# Editing a nanobody against HXS53_08955

The target is the DNA-binding protein HXS53_08955 from unclassified Theionarchaea, or possibly one domain of it.

Target sequence: MDDIEEIRRKKMEELKSQQEQEQASIQEEIQKQMVLKQILDPAARERLARIKMANPTYGEQIEAVLFQLLQSGRIKAKLTEETFKQLIRQVFGSKKKDFHIERR

The site of interest covers helical surfaces within Q23–I39 and F67–Q71, along with loop residues from G73 to A77. The binder is a 117-residue nanobody, numbered sequentially along its chain.

Starting sequence: QLQLVESGGGLVQAGGSMRLSCAASGSISGYTMGWHRQAPGKQRELVAAISGGLTLYDDSVKGRFTISRDNTKNTVYLQMNSLKVEDTAVYYCARASVTSIFNLSYWGQGTQVTVSS

The predicted pose of the binder on its target:
């Protein structure tokens, strides 16, 4: 008798917890996008979106760097596409494989 | 250890204005500072942040709220204009940490803002 009501109560608690976790994740992503919109100009945002489509892991790494720079106070004005490209090159561009050529 | 103390909250009618202050016990220069708020039954959300000359705002407050800072007084401000009932919340000042802008290491105790219709 009471077993059916206990099963229903546990199920309702589980569904509520899943809904709360999903809403928290959605809210965090919304706030991340609001921040990105305000630190990147439209062309830079489009470039990041293309990078994320082609390589989601790399796109997430770029976003993490942007948030770290913002957090440390190093982003003091909205980044243009050119500045954004230069930042990517500076942070990730030194990841070259071994290539040894000795010249004079 | 850095201490942040918010002040300036209270009761205000819709359409009114209010200025919040955040006094820091140490230097805030060179750090990103922010205001967050938490309404009853909701998650804490970023309202505004300031980093050098760059300011950012949640869309719901853009054009109505202005964040500013005075590094010589180690103080951050939030000027709130055209207040709405949905702005009712506890407002927290925070200094960004090296881990995440959304997981700040230093929080004040908060100041209540209540907007009545």
């Amino acid at each position: 008798m009471d077993d059916i009501e206990e099963i229903r109560r546990k199920k309702m608690e589980e569904l509520k917890s899943q809904q709360e976790q999903e809403q928290a994740s959605i809210q965090e992503e919304i706030q991340k996008q609001m921040v990105l919109k305000q630190i990147l100009d439209p062309a830079a945002r489009e470039r990041l979106a293309r990078i994320k489509m082609a390589n989601p892991t790399y796109g997430e790494q770029i976003e993490a760097v942007l948030f770290q720079l913002l957090q440390s106070g190093r982003i003091k004005a909205k980044l243009t596409e050119e500045t954004f490209k230069q930042l990517i090159r500076q942070v990730f561009g030194s990841k070259k494989k071994d290539f040894h050529i000795e010249r004079r | 250890q850095l201490q942040l103390v918010e002040s300036g909250g209270g009761l205000v009618q819709a359409g009114g204005s209010m200025r919040l202050s955040c006094a820091a016990s140490g230097s805030i220069s060179g750090y990103t500072m922010g205001w967050h708020r938490q309404a009853p039954g909701k998650q804490r959300e970023l309202v505004a942040a300031i980093s050098g000359g760059l300011t950012l705002y949640d869309d719901s407050v853009k054009g109505r709220f202005t964040i500013s800072r005075d590094n010589t007084k180690n103080t951050v401000y939030l000027q709130m204009n055209s207040l709405k009932v949905e702005d009712t919340a506890v407002y927290y000042c925070a200094r960004a940490s090296v881990t995440s802008i959304f997981n700040l290491s230093y929080w004040g105790q908060g100041t209540q803002v209540t907007v009545s219709s």

All structures and outcomes here come from computation rather than measurement. Each design is compared with the parent, meaning the best design so far.

## Design 1

After L54→I and T99→N, how well does the nanobody bind?

Less well, by prediction. Isoleucine brings a branch nearer the CDR2 backbone, and asparagine puts an amide in CDR3. Neither this design nor the starting parent docks reliably, so contacts cannot explain the difference.

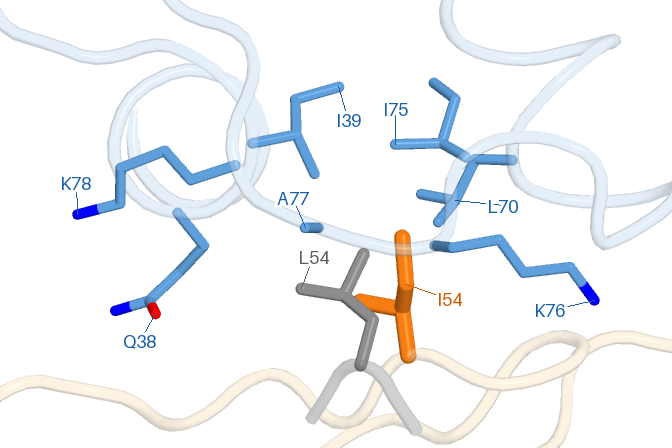
L54→I near target Q38, I39 and K76, with the old side chain gray, the new one orange and target residues blue. Dashes in these pictures mark polar contacts in a single prediction; the text counts only contacts that most of the models share.

## Design 2

Is the T32→S, S51→T variant a stronger or weaker binder than the parent?

It is predicted to be weaker. Both positions keep a hydroxyl, while CDR1 loses a methyl group and CDR2 gains one. The nanobody's placement remains uncertain.

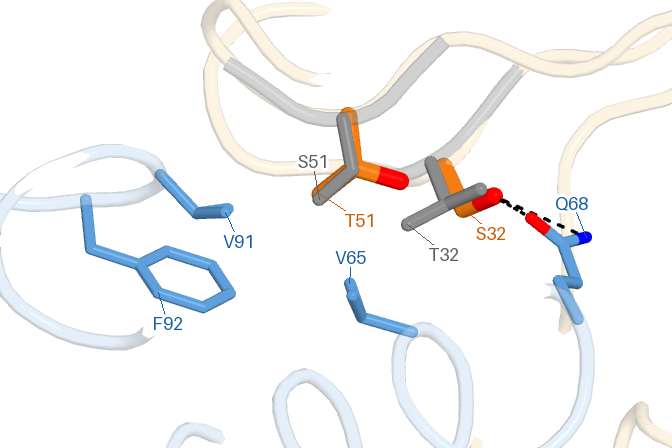
Overlay of S51→T and T32→S near target V65, Q68, V91 and F92.

## Design 3

With G30→L and L56→S, would the nanobody lose grip on the target?

Yes, its grip is expected to loosen. CDR1 trades a flexible glycine for a hydrophobic side chain, and CDR2 trades leucine for a small polar one. No dependable pose shows which matters.

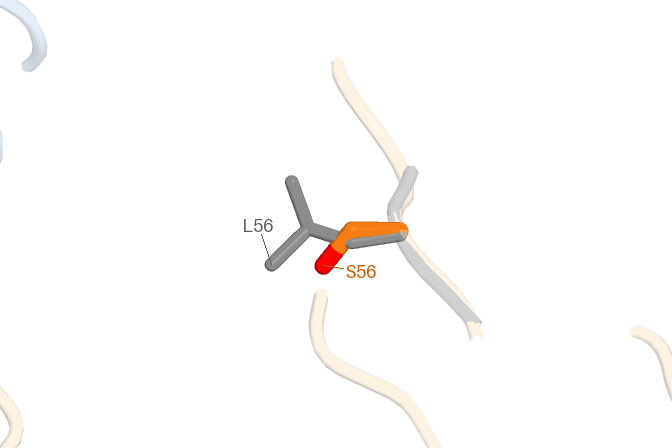
Overlay of L56→S, with no target residue close enough to draw.

## Design 4

Does the T32→N, V98→E variant hold the target as well as before?

No, its modelled hold is poorer. An amide replaces a hydroxyl in CDR1, and a negative charge replaces a hydrophobic group in CDR3. Their target partners, if any, are unresolved.

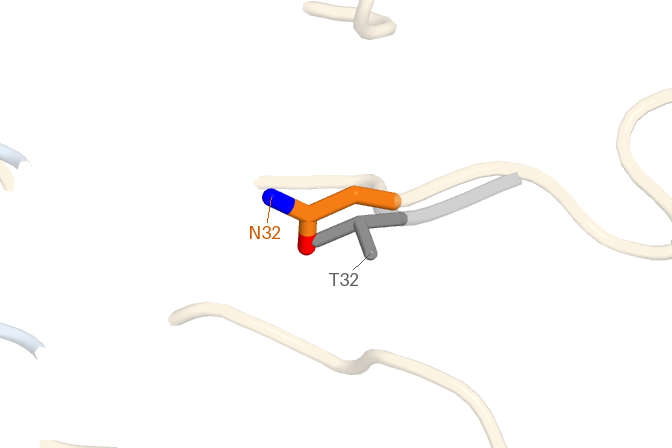
Overlay of T32→N, with no target residue within drawing range.

## Design 5

What happens to binding if L54→S and T99→G are introduced?

Predicted binding decreases. Both edits trim side chains, and glycine may make CDR3 more mobile, but without a settled pose that is conjecture.

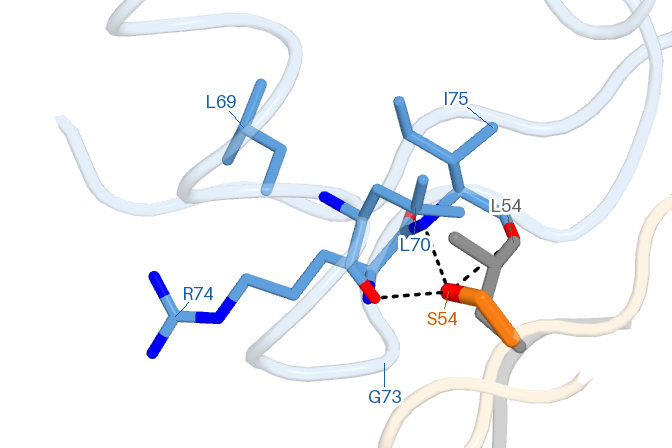
Overlay of L54→S near target L70, G73 and I75.

## Design 6

Are S51→D and L56→Q likely to harm binding?

Yes, the pair is predicted to be harmful. CDR2 gains a charge and exchanges a hydrophobic side chain for an amide. There are no trustworthy contacts to compare.

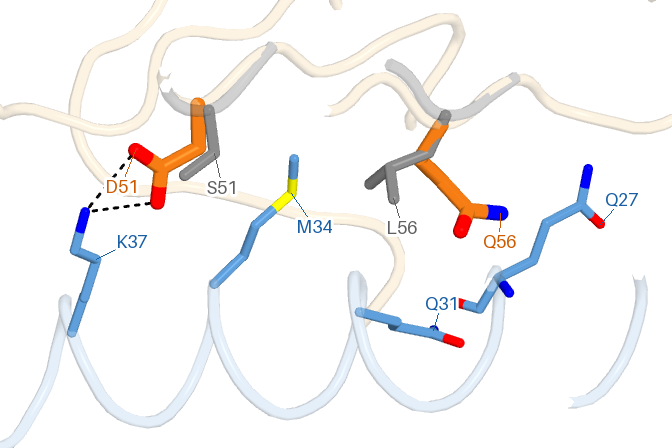
Overlay of S51→D and L56→Q near target Q27, Q31, M34 and K37.

## Design 7

How well does the nanobody bind after S100→Y and I101→Q?

Probably less well, according to the model. CDR3 gains an aromatic ring and loses the hydrophobic isoleucine beside it. Docking is too uncertain to blame either edit.

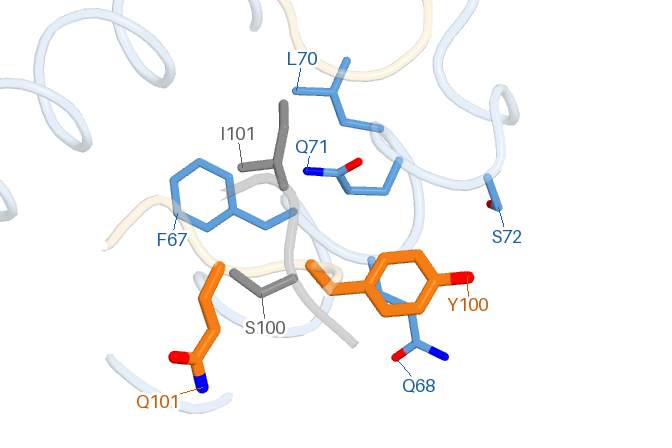
S100→Y and I101→Q near target F67, L70 and Q71.

## Design 8

Do S51→I and S100→G make a stronger or weaker binder?

A weaker one, as computed. Two serine hydroxyls disappear, leaving more bulk in CDR2 and more freedom in CDR3. No clear binding arrangement emerges, and the starting sequence remains the parent.

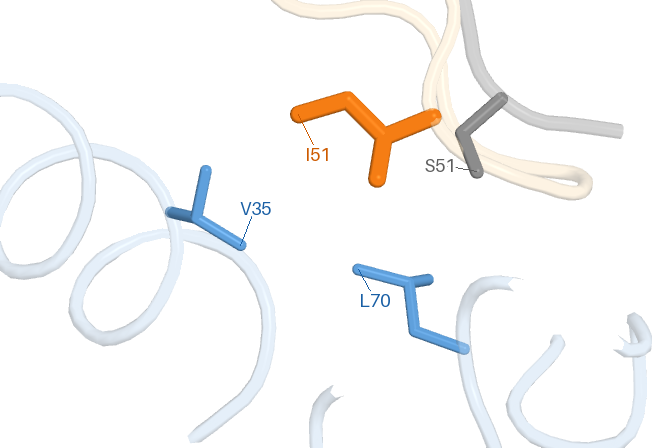
Overlay of S51→I near target V35 and L70.

## Design 9

Would L56→I and S97→M loosen the nanobody's grip?

No, its predicted grip tightens, and it now adopts a well-defined pose. In CDR2, I56 rests against target V35, Q38, I39 and L70, a largely hydrophobic patch suited to a branched hydrocarbon. In CDR3, M97 makes no lasting contact with the target.

This points toward I56, although the edits are not tested separately. Both carry forward into the new parent.

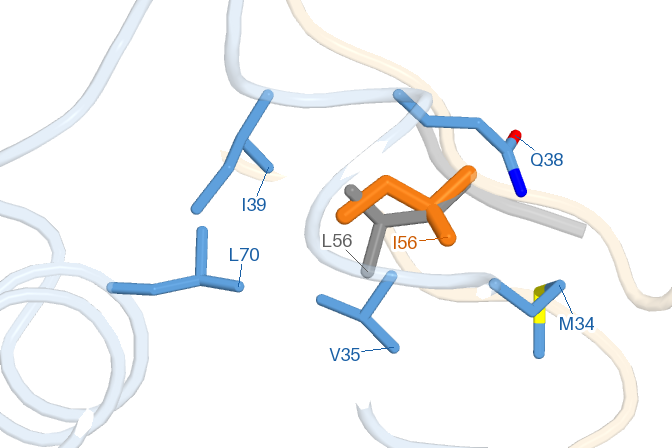
L56→I among target M34, V35, Q38, I39 and L70.

## Design 10

With G53→E and M97→S, does the nanobody still hold on as well?

Yes, and it is predicted to hold better. CDR2 position 53 forms a hydrogen bond between its backbone and that of target K76, as either glycine or glutamate. The restored S97 only grazes target Q71.

A negative charge near that lysine may help, but the contacts do not establish the cause. Methionine at 97 appears dispensable, and this design becomes the parent.

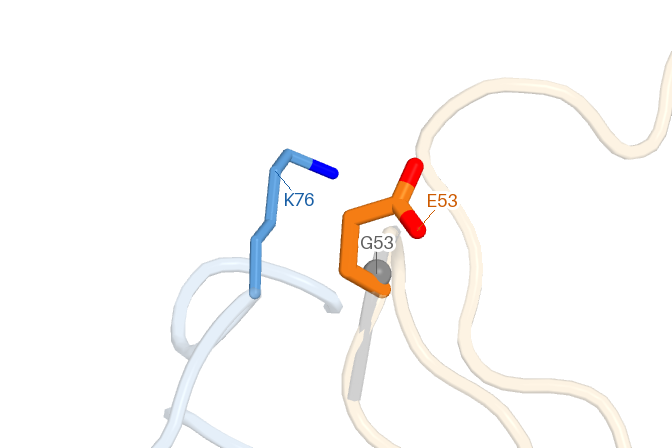
G53→E beside target K76.

## Design 11

If S51→D and E53→A are introduced, what happens to binding?

Computed binding falls sharply, and the pose becomes unreliable. In the parent, S51 hydrogen-bonds to the backbone of target I75, and E53 keeps its backbone bond with target K76.

Aspartate normally cannot donate a side-chain hydrogen bond as serine can, and alanine removes the charge near the lysine. Either could contribute. The parent stays.

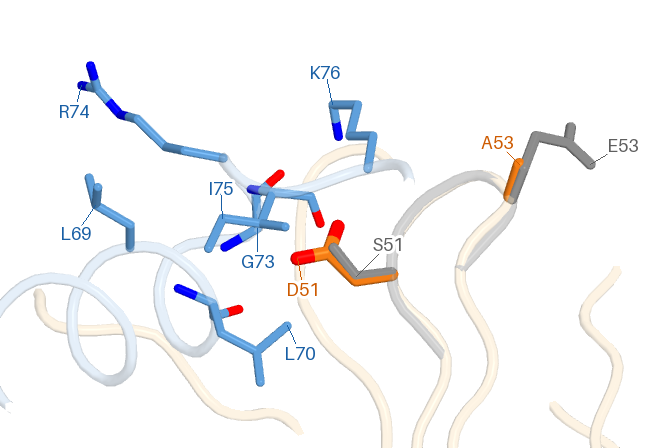
Overlay of S51→D and E53→A near target L70, I75 and K76.

## Design 12

Are L54→Q and L104→W likely to be harmful?

No, they are predicted to be highly beneficial. In CDR2, L54 lies against target I39, K76 and A77 and shares a backbone hydrogen bond with K76. Q54 instead meets target L70 and hydrogen-bonds to Q38 and the backbones of I75 and K76. An amide can both donate and accept hydrogen bonds, which plausibly suits this junction of helix and loop.

In CDR3, L104 has no persistent partner, whereas W104 hydrogen-bonds to target Q31.

The pose also shifts. Framework L46 settles against target Q31 and M34. Binder T32 exchanges its packing on target Q71 and its bond to the L70 backbone for a hydrogen bond to Q71, while binder S51 loses its bond to target I75. The gain cannot be assigned to one edit, and both carry forward.

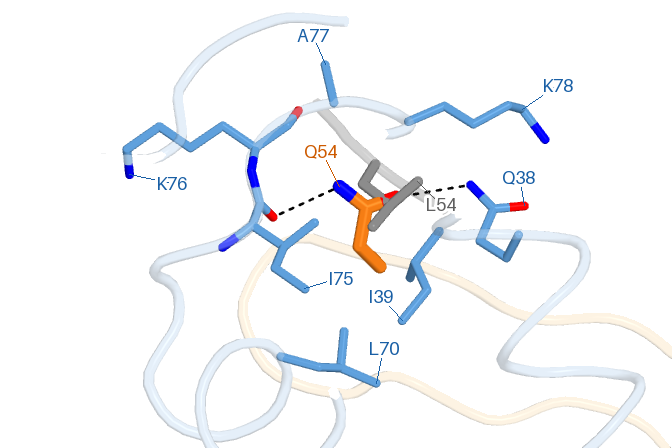
L54→Q among target Q38, L70, I75 and K76.

## Design 13

After S51→A and Q54→L, how well does the nanobody bind?

Far less well, the model predicts. Position 51 touches target L70 as either serine or alanine. L54 lies against target Q38 and L70 but lacks glutamine's hydrogen bonds.

Elsewhere, binder L46 and I56 lose target M34, and binder D59 loses its salt bridge to target K37, although binder S100 gains a hydrogen bond to target E28. With W104 still present, the drop suggests that Q54 matters, though S51→A may share the blame. Neither edit is kept.

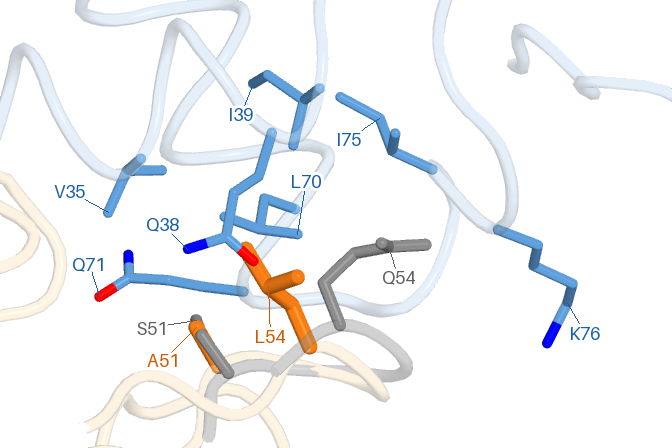
Q54→L and S51→A near target Q38, L70, I75 and K76.

## Design 14

Is the S51→K, Y57→N variant stronger or weaker than the parent?

Much weaker in the prediction, with no dependable pose. The parent's S51 sits against target L70, where a long, charged lysine may fit poorly. Y57 only brushes target M34, but its ring might support the shape of CDR2. The parent is retained.

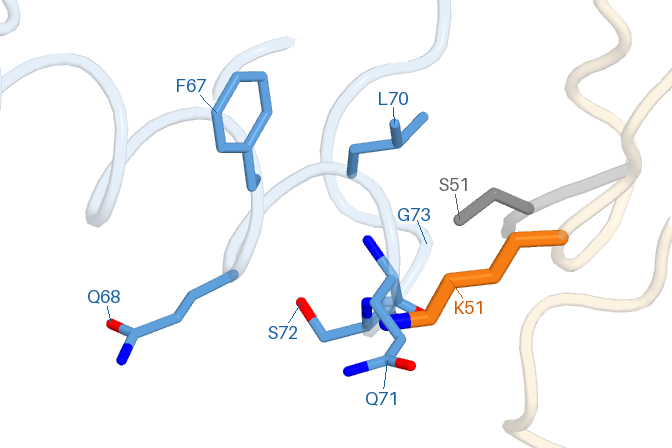
Overlay of S51→K near target F67, L70 and Q71.

## Design 15

Would I56→T and D58→I cost the nanobody its grip?

Its modelled grip loosens greatly. Like I56, T56 contacts target M34, V35 and Q38, while I58 packs against M34, which D58 merely skims.

The contacts alone do not explain the loss. Smaller, more polar threonine may cover the hydrophobic patch less well, or removing the charge at 58 may unsettle CDR2. Both edits are dropped.

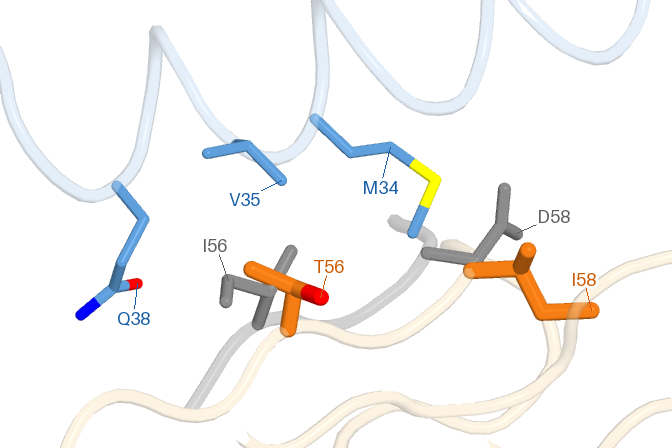
I56→T and D58→I beside target M34, V35 and Q38.

## Design 16

Does the G52→D, D58→G variant hold on as well as the parent?

No, it is expected to hold far less well, and its placement becomes uncertain. In the parent's CDR2, G52 lightly touches target L70, Q71 and G73, perhaps leaving little room for aspartate. D58 has only marginal contact with target M34, but glycine there could loosen the backbone. Neither edit carries forward.

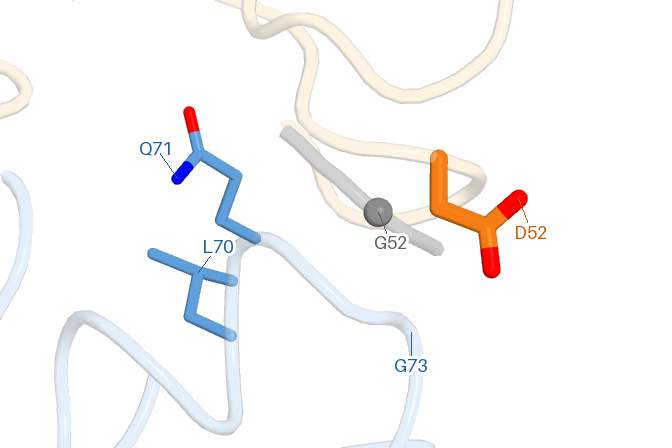
Overlay of G52→D near target L70, Q71 and G73.

## What this target wants from a binder

Design 12 is the best overall, with predicted binding far better than the start and a confidently modelled interface. It carries G53→E, L54→Q, L56→I and L104→W.

Final sequence: QLQLVESGGGLVQAGGSMRLSCAASGSISGYTMGWHRQAPGKQRELVAAISGEQTIYDDSVKGRFTISRDNTKNTVYLQMNSLKVEDTAVYYCARASVTSIFNWSYWGQGTQVTVSS

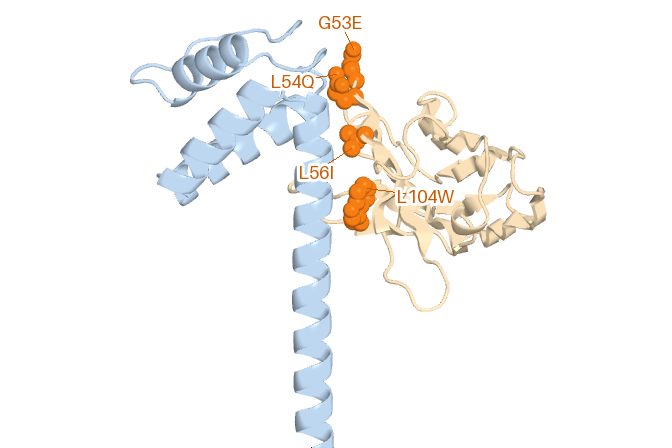
The whole final complex, with the target pale blue, the binder pale orange and side chains that differ from the start as orange spheres.

The predictions favor a CDR2 that combines hydrophobic packing with polar links. Isoleucine at 56 covers target M34, V35 and Q38. Glutamine at 54 connects target Q38 to the loop backbone at I75 and K76, and an acidic residue at 53 forms a salt bridge with K76 in the final model.

In CDR3, the favored design uses large hydrophobic side chains: I101 and F102 both meet target V35 and F67, and W104 adds a hydrogen bond to target Q31. Binder T32 and the V98 backbone hydrogen-bond to target Q71. From the framework, hydrophobic L46 meets target Q31 and M34, and acidic D59 pairs with target K37.

The predictions disfavor polar residues at 56, leucine in place of Q54, and bulk or charge at 51 and 52, where serine and glycine sit close to target L70. Because every design changes two residues, these preferences for individual positions remain inferences.